# Reading the interface of a minibinder, swap by swap

The starting design is a 67-residue minibinder that lays one strand alongside a strand of its target, a nucleotidyltransferase domain-containing protein from Bacillaceae. All structures and binding outcomes here are computed predictions, not measurements.

Target sequence: MSRHELRDHNLPKERDKLLQCILNDLTNDPDVLGIYLGGSLAKGNYDRYSDIDLHIIVSPESRNEFIRNKCVRPRKWGTVLFFEGHPSTPVIVSHFDCFVKVDTFYKEPGELTPLSLAVWIESTL

Starting design: PRMFEFNVPASLPVPVLELIEEIKGMSDEEAVAYLREFMARQRREVEAAGQDYDQVPQLTFYLFVPN

Predicted structure:
């Protein structure tokens, strides 16, 4: 048993707890149509330093507002240590104090083709 | 709002607005049956395209349907 296994033992629990907070927040937003989880969950491999790859499907009329507020909303889900991302993109990376990283992508319904290779590759990398 | 969790293959598009429109007039029991039939159709489309369904990544999808 490696010296890091005790810390890693709790990470799936922290991720599931954070995901539940995210789902509770988004379920109550009338401009959110759905979400899907990408990345390591889609491949069946489990990263010990696991991320949530969160794709949020929003109404087209609201997409720009979600992107404008992308560094605000994750603070509803937990304590954010810092963000990574470019201001103008539909993506933001949120680093939570529970050591879970959440990659958030805002999409319209028409952007949901899984073979949109650039988006899918980005969510898995 | 109502939330439905189901799996979708990464290789096929998800018709989010069509699913919402179909489901919003259904009971929860009817919606679950509809989504089960939708997933079966998605499997057949993957197989008809010559792909092995078990090799195509499956994504967890949460659909939010207004009351």
């Amino acid at each position: 048993m490696s010296r890091h296994e005790l810390r890693d033992h709790n990470l799936p629990k922290e991720r599931d707890k954070l995901l539940q907070c995210i789902l509770n927040d988004l379920t109550n937003d009338p401009d959110v149509l759905g979400i899907y989880l990408g990345g390591s969950l889609a491949k069946g491999n489990y990263d010990r330093y696991s991320d949530i790859d969160l794709h949020i499907i929003v109404s087209p009329e609201s997409r720009n507002e979600f992107i404008r507020n992308k560094c605000v909303r994750p603070r509803k889900w937990g304590t954010v240590l810092f963000f990574e991302g470019h201001p103008s993109t539909p993506v933001i990376v949120s680093h939570f104090d529970c050591f879970v990283k959440v990659d958030t992508f805002y999409k319209e319904p028409g952007e949901l083709t899984p073979l949109s290779l650039a988006v899918w590759i980005e969510s898995t990398l | 709002p109502r939330m439905f969790e189901f799996n979708v293959p990464a290789s096929l598009p998800v018709p989010v607005l069509e699913l919402i429109e179909e489901i919003k007039g259904m009971s929860d029991e009817e919606a679950v049956a509809y989504l089960r039939e939708f997933m079966a159709r998605q499997r057949r489309e993957v197989e008809a395209a010559g792909q092995d369904y078990d090799q195509v990544p499956q994504l967890t999808f949460y659909l939010f349907v207004p009351n």

In the binder's second strand, Thr60, Tyr62 and Phe64 form backbone hydrogen bonds with target Leu37, Ile35 and Leu33, respectively. The binder's first helix rests on target Leu33, Ile57, Pro109 and Leu112, while its loops reach target Thr27 and Trp120.

Every swap is made in the binder. Each mutant is built from, and compared with, the best design so far, called the parent sequence.

## 1. Glu22 to Arg, Leu59 to Val

Helix residue Glu22 has no lasting target contact, while strand residue Leu59 touches target Tyr36 and Ala42. Could these swaps give the binder a tighter hold?

No, the predicted hold stays similar, and the parent sequence stands. Arg22 finds no partner. Val59 keeps target Tyr36 and trades Ala42 for Pro114, so a smaller hydrophobic side chain seems adequate.

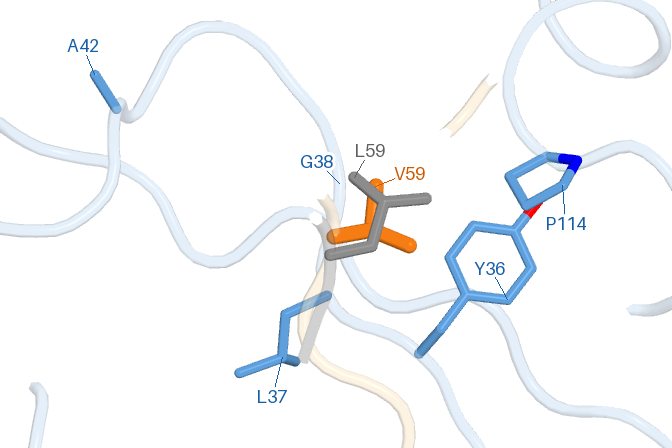
Leu59 to Val, with the old side chain gray, the new one orange, and target residues including Tyr36, Ala42 and Pro114 blue. Dashes in these pictures mark polar contacts in a single prediction; the description keeps to bonds found in a majority of the models.

## 2. Phe61 to Ile, Phe64 to Leu

On the strand, Phe61 meets target Tyr36 and Ile57, and Phe64 nestles among target Leu26, Thr27 and Val32 through Ile35. Do the swaps leave affinity intact?

No, predicted affinity drops sharply. The binder cannot be placed reliably, so its new contacts are unknown. Losing both aromatic rings may leave too little hydrophobic packing.

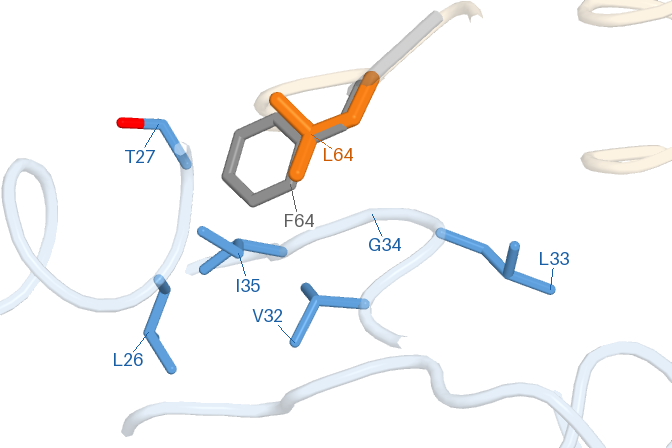
Phe64 to Leu beside target Leu26, Thr27 and Val32 through Ile35.

## 3. Thr60 to Lys, Phe64 to Tyr

Thr60 pairs with the backbone of target Leu37, and Phe64 occupies the pocket by target Leu26 and Val32. Is this combination favourable or unfavourable for binding?

Strongly unfavourable, in the prediction. No dependable binding arrangement emerges, so contacts cannot show whether the added charge, the added hydroxyl or both are responsible.

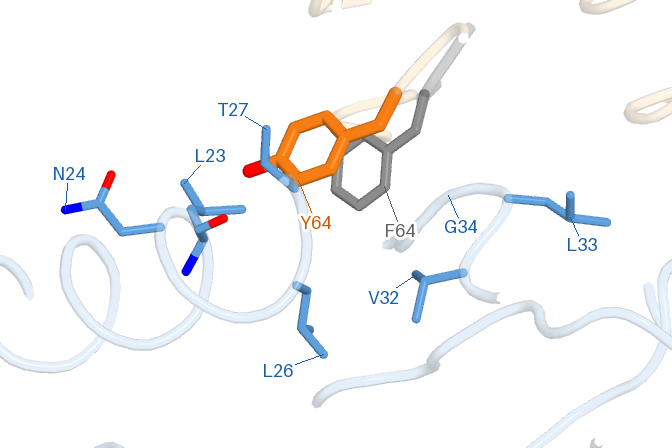
Phe64 to Tyr, laid onto the parent's pose, near target Leu23, Leu26, Thr27 and Val32.

## 4. Phe64 to Val

Here Phe64, which spans target Leu26, Thr27 and Val32 through Ile35, changes alone. Is the swap positive, negative or null for affinity?

Negative, the prediction says. Val64 keeps target Thr27, Val32 and the backbone bond to Leu33, but loses Leu26, Gly34 and Ile35. Binder Met3 and Val16 gain contacts, yet valine is probably too short to fill the pocket.

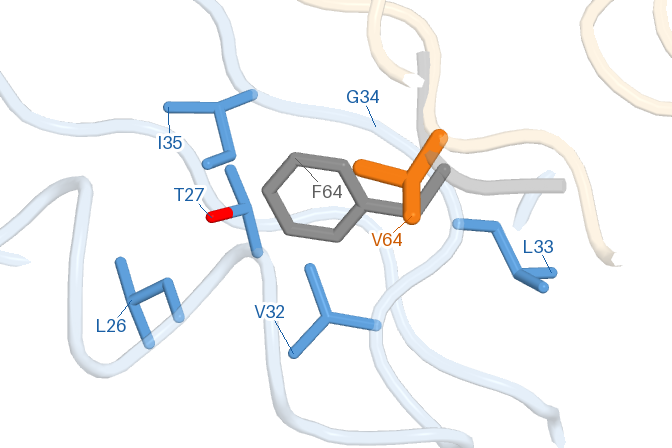
Phe64 to Val among target Leu26, Thr27, Val32, Leu33 and Ile35.

## 5. Glu22 to Arg

Glu22, on the first helix, has no regular partner on the target. Would reversing its charge be expected to raise or lower binding?

Neither; predicted binding is about unchanged, and the swap is not kept. Arg22 also lacks a partner, which may be why its charge matters little.

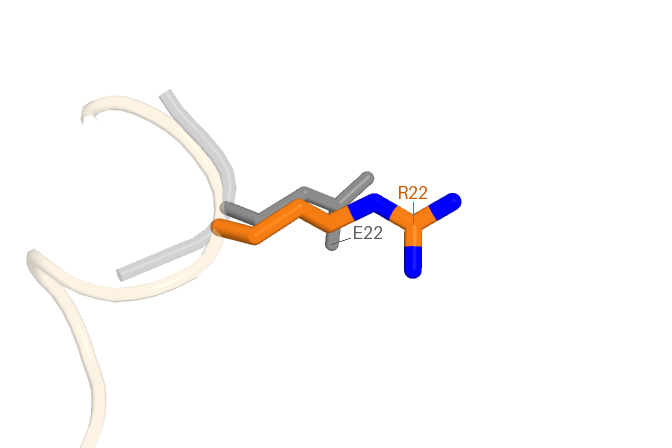
Glu22 to Arg, with no target residue near enough to draw.

## 6. Pro1 to Arg, Ser11 to Ala

Terminal Pro1 rests on target Thr27, and loop residue Ser11 grazes target Pro114. Do these swaps compromise binding?

They don't; they strengthen predicted binding, and this mutant becomes the parent sequence. Arg1 hydrogen-bonds to the backbone of target Leu26, Thr27, Asp29 and Val32, while Ala11 lies against target Leu117 and Trp120. Arginine's branched tip suits clustered carbonyl oxygens, a plausible source of the gain, though this mutant cannot separate the swaps.

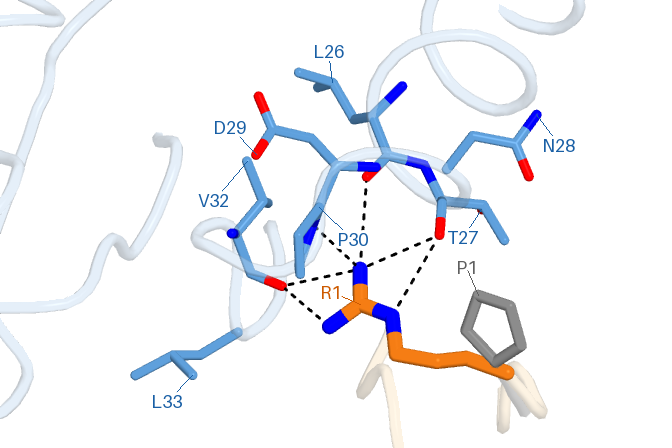
Pro1 to Arg beside target Leu26, Thr27, Asp29 and Val32.

## 7. Glu22 to Arg, Val56 to Thr

Glu22 stays out of the interface, whereas loop residue Val56 leans on target Trp120. Could this pair tighten the hold?

No, the modelled hold is similar, and neither swap is kept. Neither new residue engages the target steadily, suggesting that the Val56 contact is dispensable.

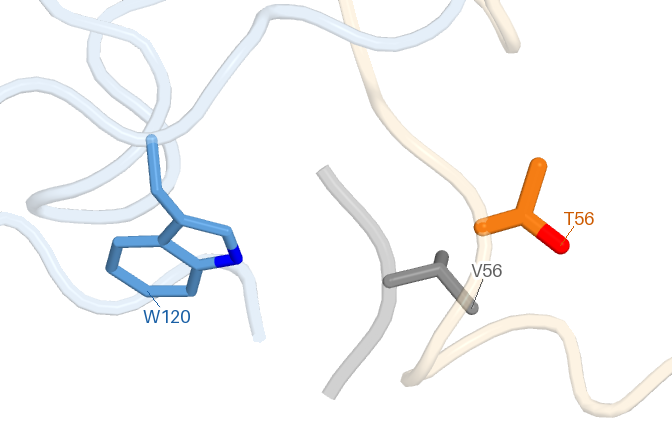
Val56 to Thr near target Trp120.

## 8. Asn7 to Thr, Leu19 to Ile

Neither Asn7, in the first strand, nor Leu19, in the first helix, holds a target contact. Does replacing them leave affinity where it is?

No, predicted affinity actually increases, and both swaps join the parent sequence. Thr7 and Ile19 remain outside the interface, although binder Leu12 now meets target Leu117. The contacts do not readily explain the gain; an effect on the binder's own fold is possible.

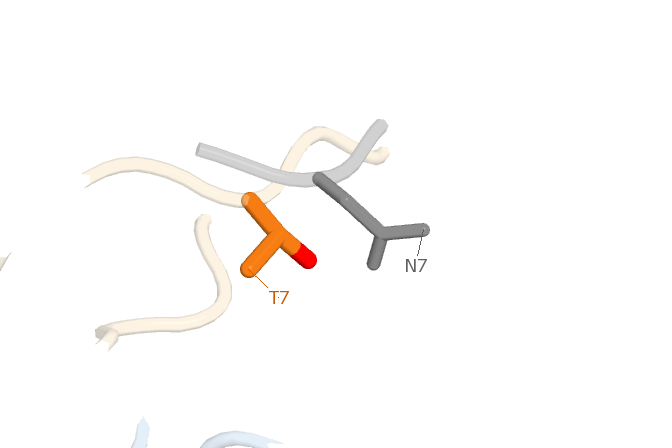
Asn7 to Thr, with no target residue within drawing range.

## 9. Leu17 to Val

Helix residue Leu17 sits against target Pro109. Is shortening it favourable or unfavourable?

Neither; it looks neutral in the prediction, and Leu17 stays. Val17 still reaches target Pro109, apparently well enough, although binder Leu12 loses target Leu117.

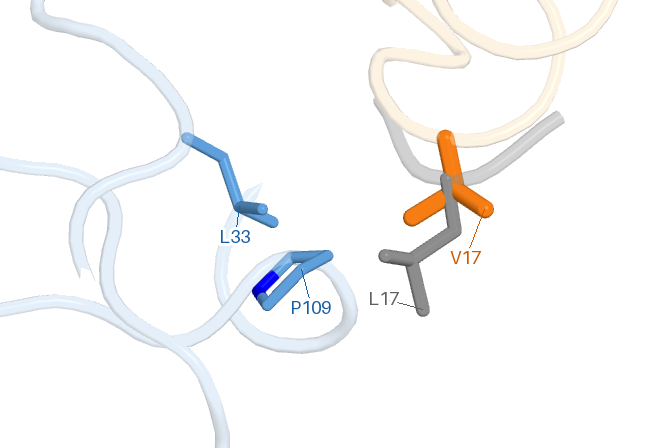
Leu17 to Val near target Leu33 and Pro109.

## 10. Leu59 to Glu, Phe64 to Leu

Leu59 touches target Tyr36, and Phe64 contacts target Leu26, Thr27 and Val32 through Gly34. Does this pair rate as positive, negative or null?

Strongly negative for computed affinity. Glu59 still meets target Tyr36, but Leu64 loses target Leu26 and Gly34, and binder Arg1 loses its bond to Leu26. An underfilled pocket and a charge in a hydrophobic position could both contribute.

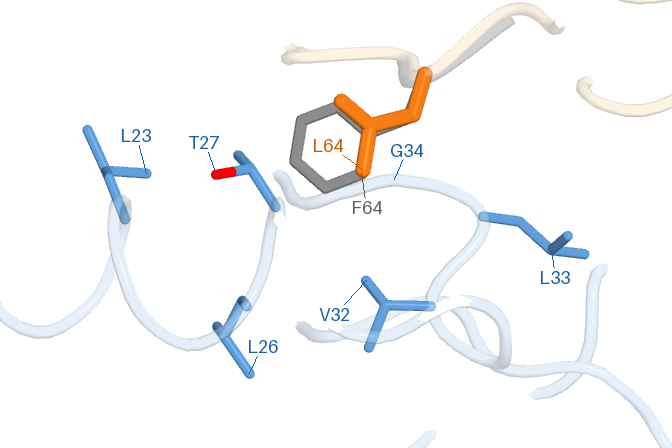
Phe64 to Leu among target Leu26, Thr27, Val32 and Gly34.

## 11. Thr60 to Met, Phe64 to Met

Thr60 bonds to the backbone of target Leu37, and Phe64 reaches target Leu26 and Thr27. Relative to the parent sequence, would methionines raise or lower binding?

They lower predicted binding greatly. Met60 loses the backbone bond, and Met64 lies along target Val32 through Ile35 without reaching Leu26 or Thr27. Strand pairing and pocket filling probably both suffer.

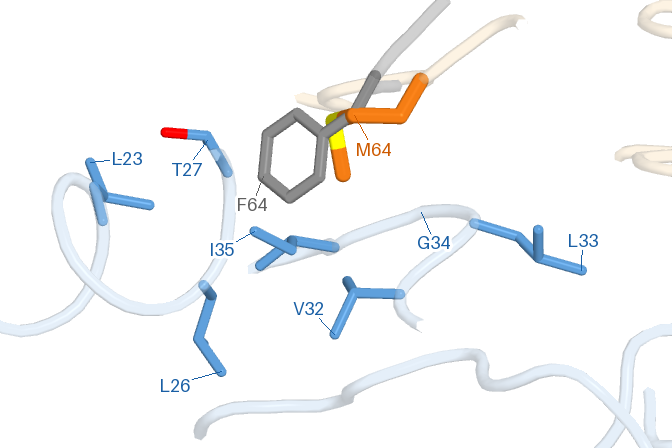
Phe64 to Met beside target Leu26, Thr27 and Val32 through Ile35.

## 12. Ala10 to Glu, Phe61 to Trp

Loop residue Ala10 skims target Pro114, and Phe61 covers target Tyr36 and Ile57. Is binding compromised by these swaps?

No, predicted binding is intact, though the parent sequence stays. Glu10 only brushes target Trp120. Trp61 keeps the old ring's partners and adds target Leu112, while binder Val16 loses target Ile57, so gains and losses may cancel.

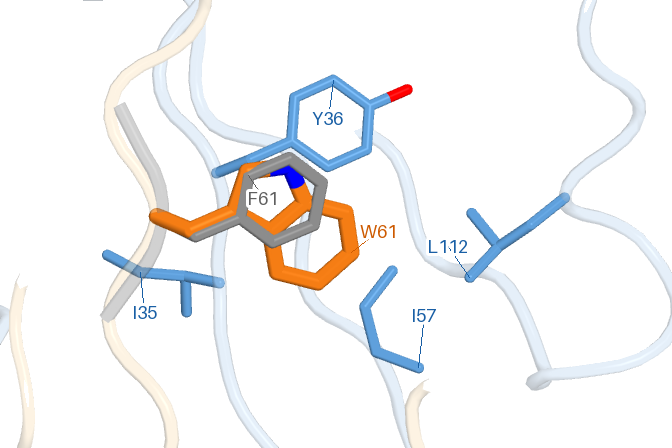
Phe61 to Trp near target Tyr36, Ile57 and Leu112.

## 13. Ile20 to Asn

Helix residue Ile20 makes only glancing contact with target Leu33. Could asparagine give a tighter hold?

No, the predicted hold is far looser. Asn20 grazes the same residue, so that contact explains little, but binder Arg1 and Gln51 lose target Leu26 and Trp120, respectively. A polar side chain may disturb the packing that positions the helix.

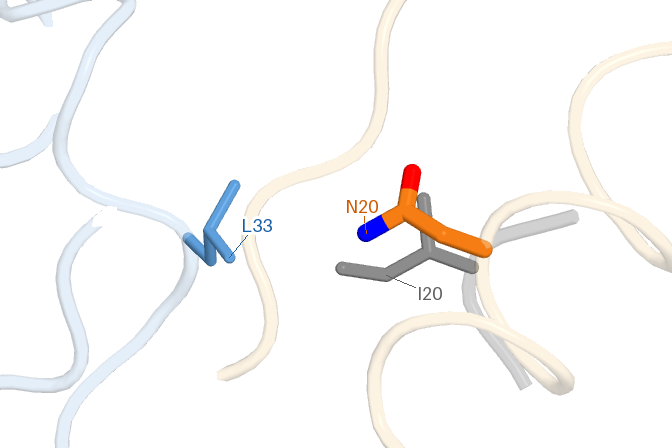
Ile20 to Asn beside target Leu33.

## 14. Arg1 to Lys, Ala10 to Met

Arg1 bonds to the backbone of target Leu26, Thr27, Asp29 and Val32, and Ala10 lightly meets target Pro114. Does affinity survive these swaps intact?

No, computed affinity drops. Lys1 retains only target Asp29 and Val32, while Met10 settles on target Trp120. Lysine's smaller tip probably cannot span the same site, although Met10 may share responsibility.

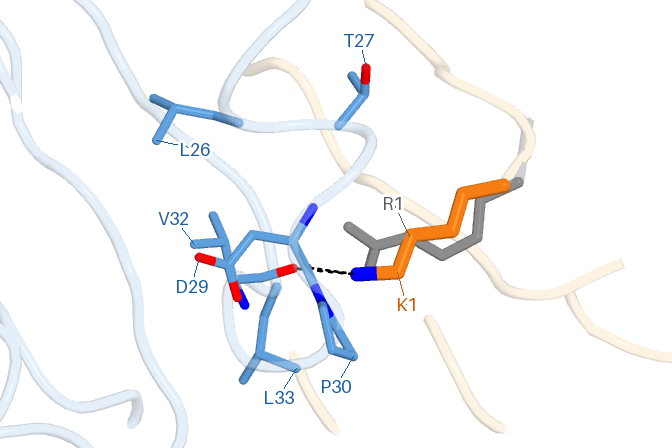
Arg1 to Lys near target Leu26, Thr27, Asp29 and Val32.

## 15. Pro13 to Ser, Phe64 to Tyr

Loop residue Pro13 just reaches target Thr113, and Phe64 sits in the pocket by target Leu26. Are these more polar replacements favourable or unfavourable?

Very unfavourable for predicted binding. Tyr64 hydrogen-bonds to target Thr27 but loses Leu26, and Ser13 skims target Leu112 through Pro114. Binder Ala11, Leu12 and Val16 also shed contacts. The hydroxyl may displace the ring, and losing proline may slacken the loop.

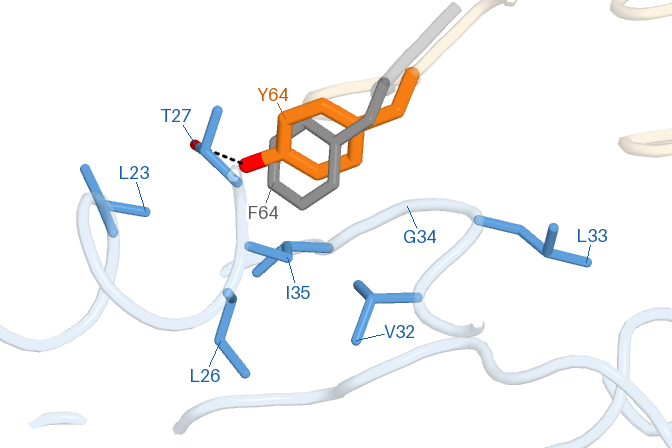
Phe64 to Tyr among target Leu26, Thr27, Val32 and Leu33.

## 16. Pro57 to Lys, Tyr62 to Leu

Loop residue Pro57 touches target Trp120, and strand residue Tyr62 covers target Leu23, Ile35 and Leu37. Is the effect on affinity positive, negative or null?

Negative, by a wide predicted margin. Lys57 leaves target Trp120 and grazes the like-charged target Lys43. Leu62 keeps its backbone bond but loses target Leu37. Reduced packing at either site could be the cause.

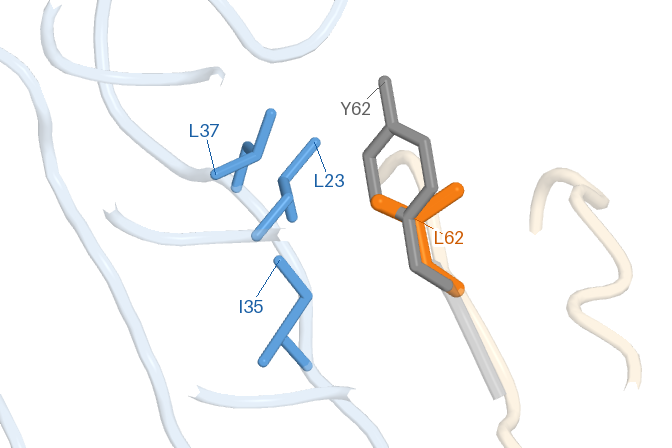
Tyr62 to Leu beside target Leu23, Ile35 and Leu37.

## 17. Ala11 to Ser

Loop residue Ala11 lies against target Leu117 and Trp120. Would restoring serine be expected to raise or lower binding?

It raises predicted binding, and Ser11 enters the parent sequence. Serine only brushes target Pro114, and binder Leu12, Gln51 and Val56 lose contacts. However, binder Val14 gains a backbone hydrogen bond with target Leu112, and binder Leu59 reaches target Leu117. The loop seems to settle differently, and the result suggests that Arg1 drives the gain in mutant 6.

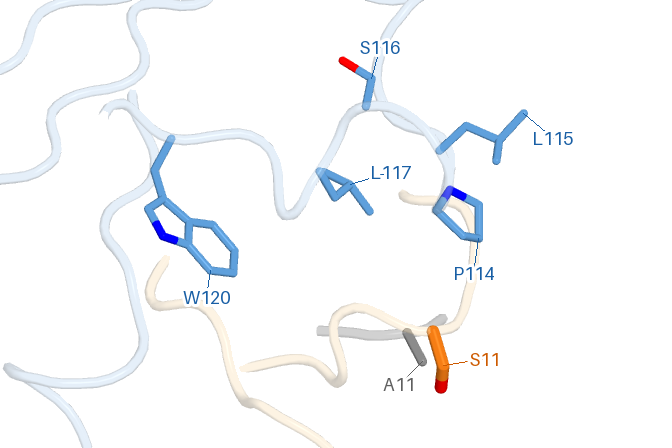
Ala11 to Ser near target Pro114, Leu117 and Trp120.

## 18. Leu63 to Met, Phe64 to Leu

Strand residue Leu63 grazes target Leu33, Gly34 and Ile57, while Phe64 fills the pocket by target Leu26 and Val32. Does this pair compromise binding?

Yes, predicted binding is severely compromised, with no trustworthy placement of the binder. Losing the ring fits the result of mutant 4, but Met63 may contribute too.

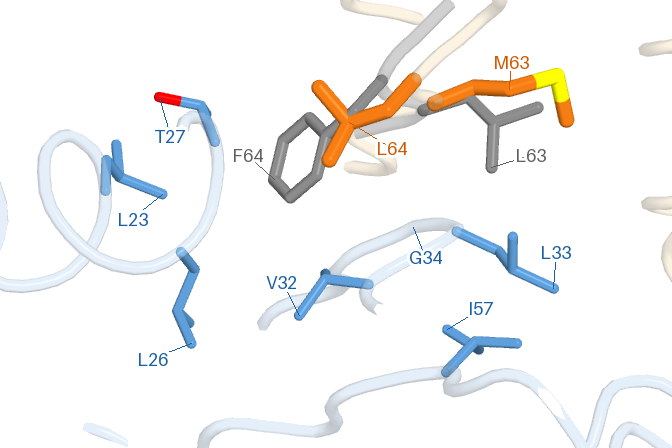
Leu63 to Met and Phe64 to Leu near target Leu26, Val32, Leu33 and Ile57.

## What this target wants from a binder

The best design is mutant 17: RRMFEFTVPASLPVPVLEIIEEIKGMSDEEAVAYLREFMARQRREVEAAGQDYDQVPQLTFYLFVPN

It carries Pro1 to Arg, Asn7 to Thr and Leu19 to Ile, and is predicted to bind far better than the starting design.

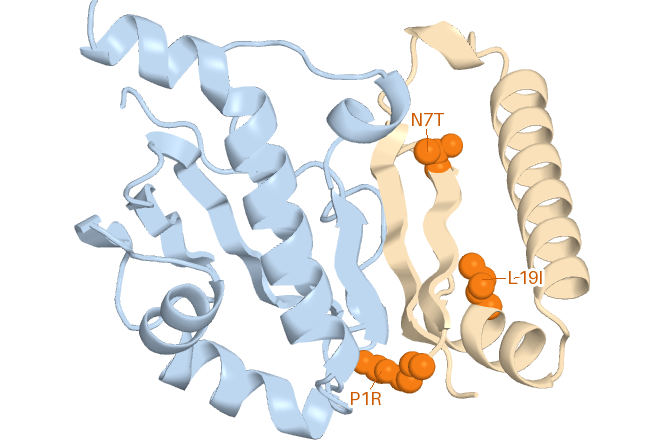
The whole final complex, with the target pale blue, the binder pale orange, and side chains that differ from the start as orange spheres.

The predictions favour a binder strand whose backbone pairs through Gln58, Thr60, Tyr62 and Phe64 with target Gly39, Leu37, Ile35 and Leu33. Phenylalanine suits position 64: valine alone does worse, and leucine, methionine and tyrosine, tested only alongside other swaps, appear in far worse mutants. Aromatic rings also seem preferred at 61 and 62, with tryptophan tolerated at 61. Leucine or valine serves at 17 and 59.

Beyond the strand, the predictions favour arginine at binder position 1 to bond with the target backbone, hydrophobic Ile20 in the helix, and serine over alanine at 11, in a loop that pairs with target Leu112. Binder Thr7 and Ile19 help as a pair without steady target contact, while the charge at 22 matters little.

They argue against shrinking the side chain at 64, putting polar asparagine at 20, or disturbing the strand pairing. Extra contact with target Trp120 is no guarantee of better predicted binding.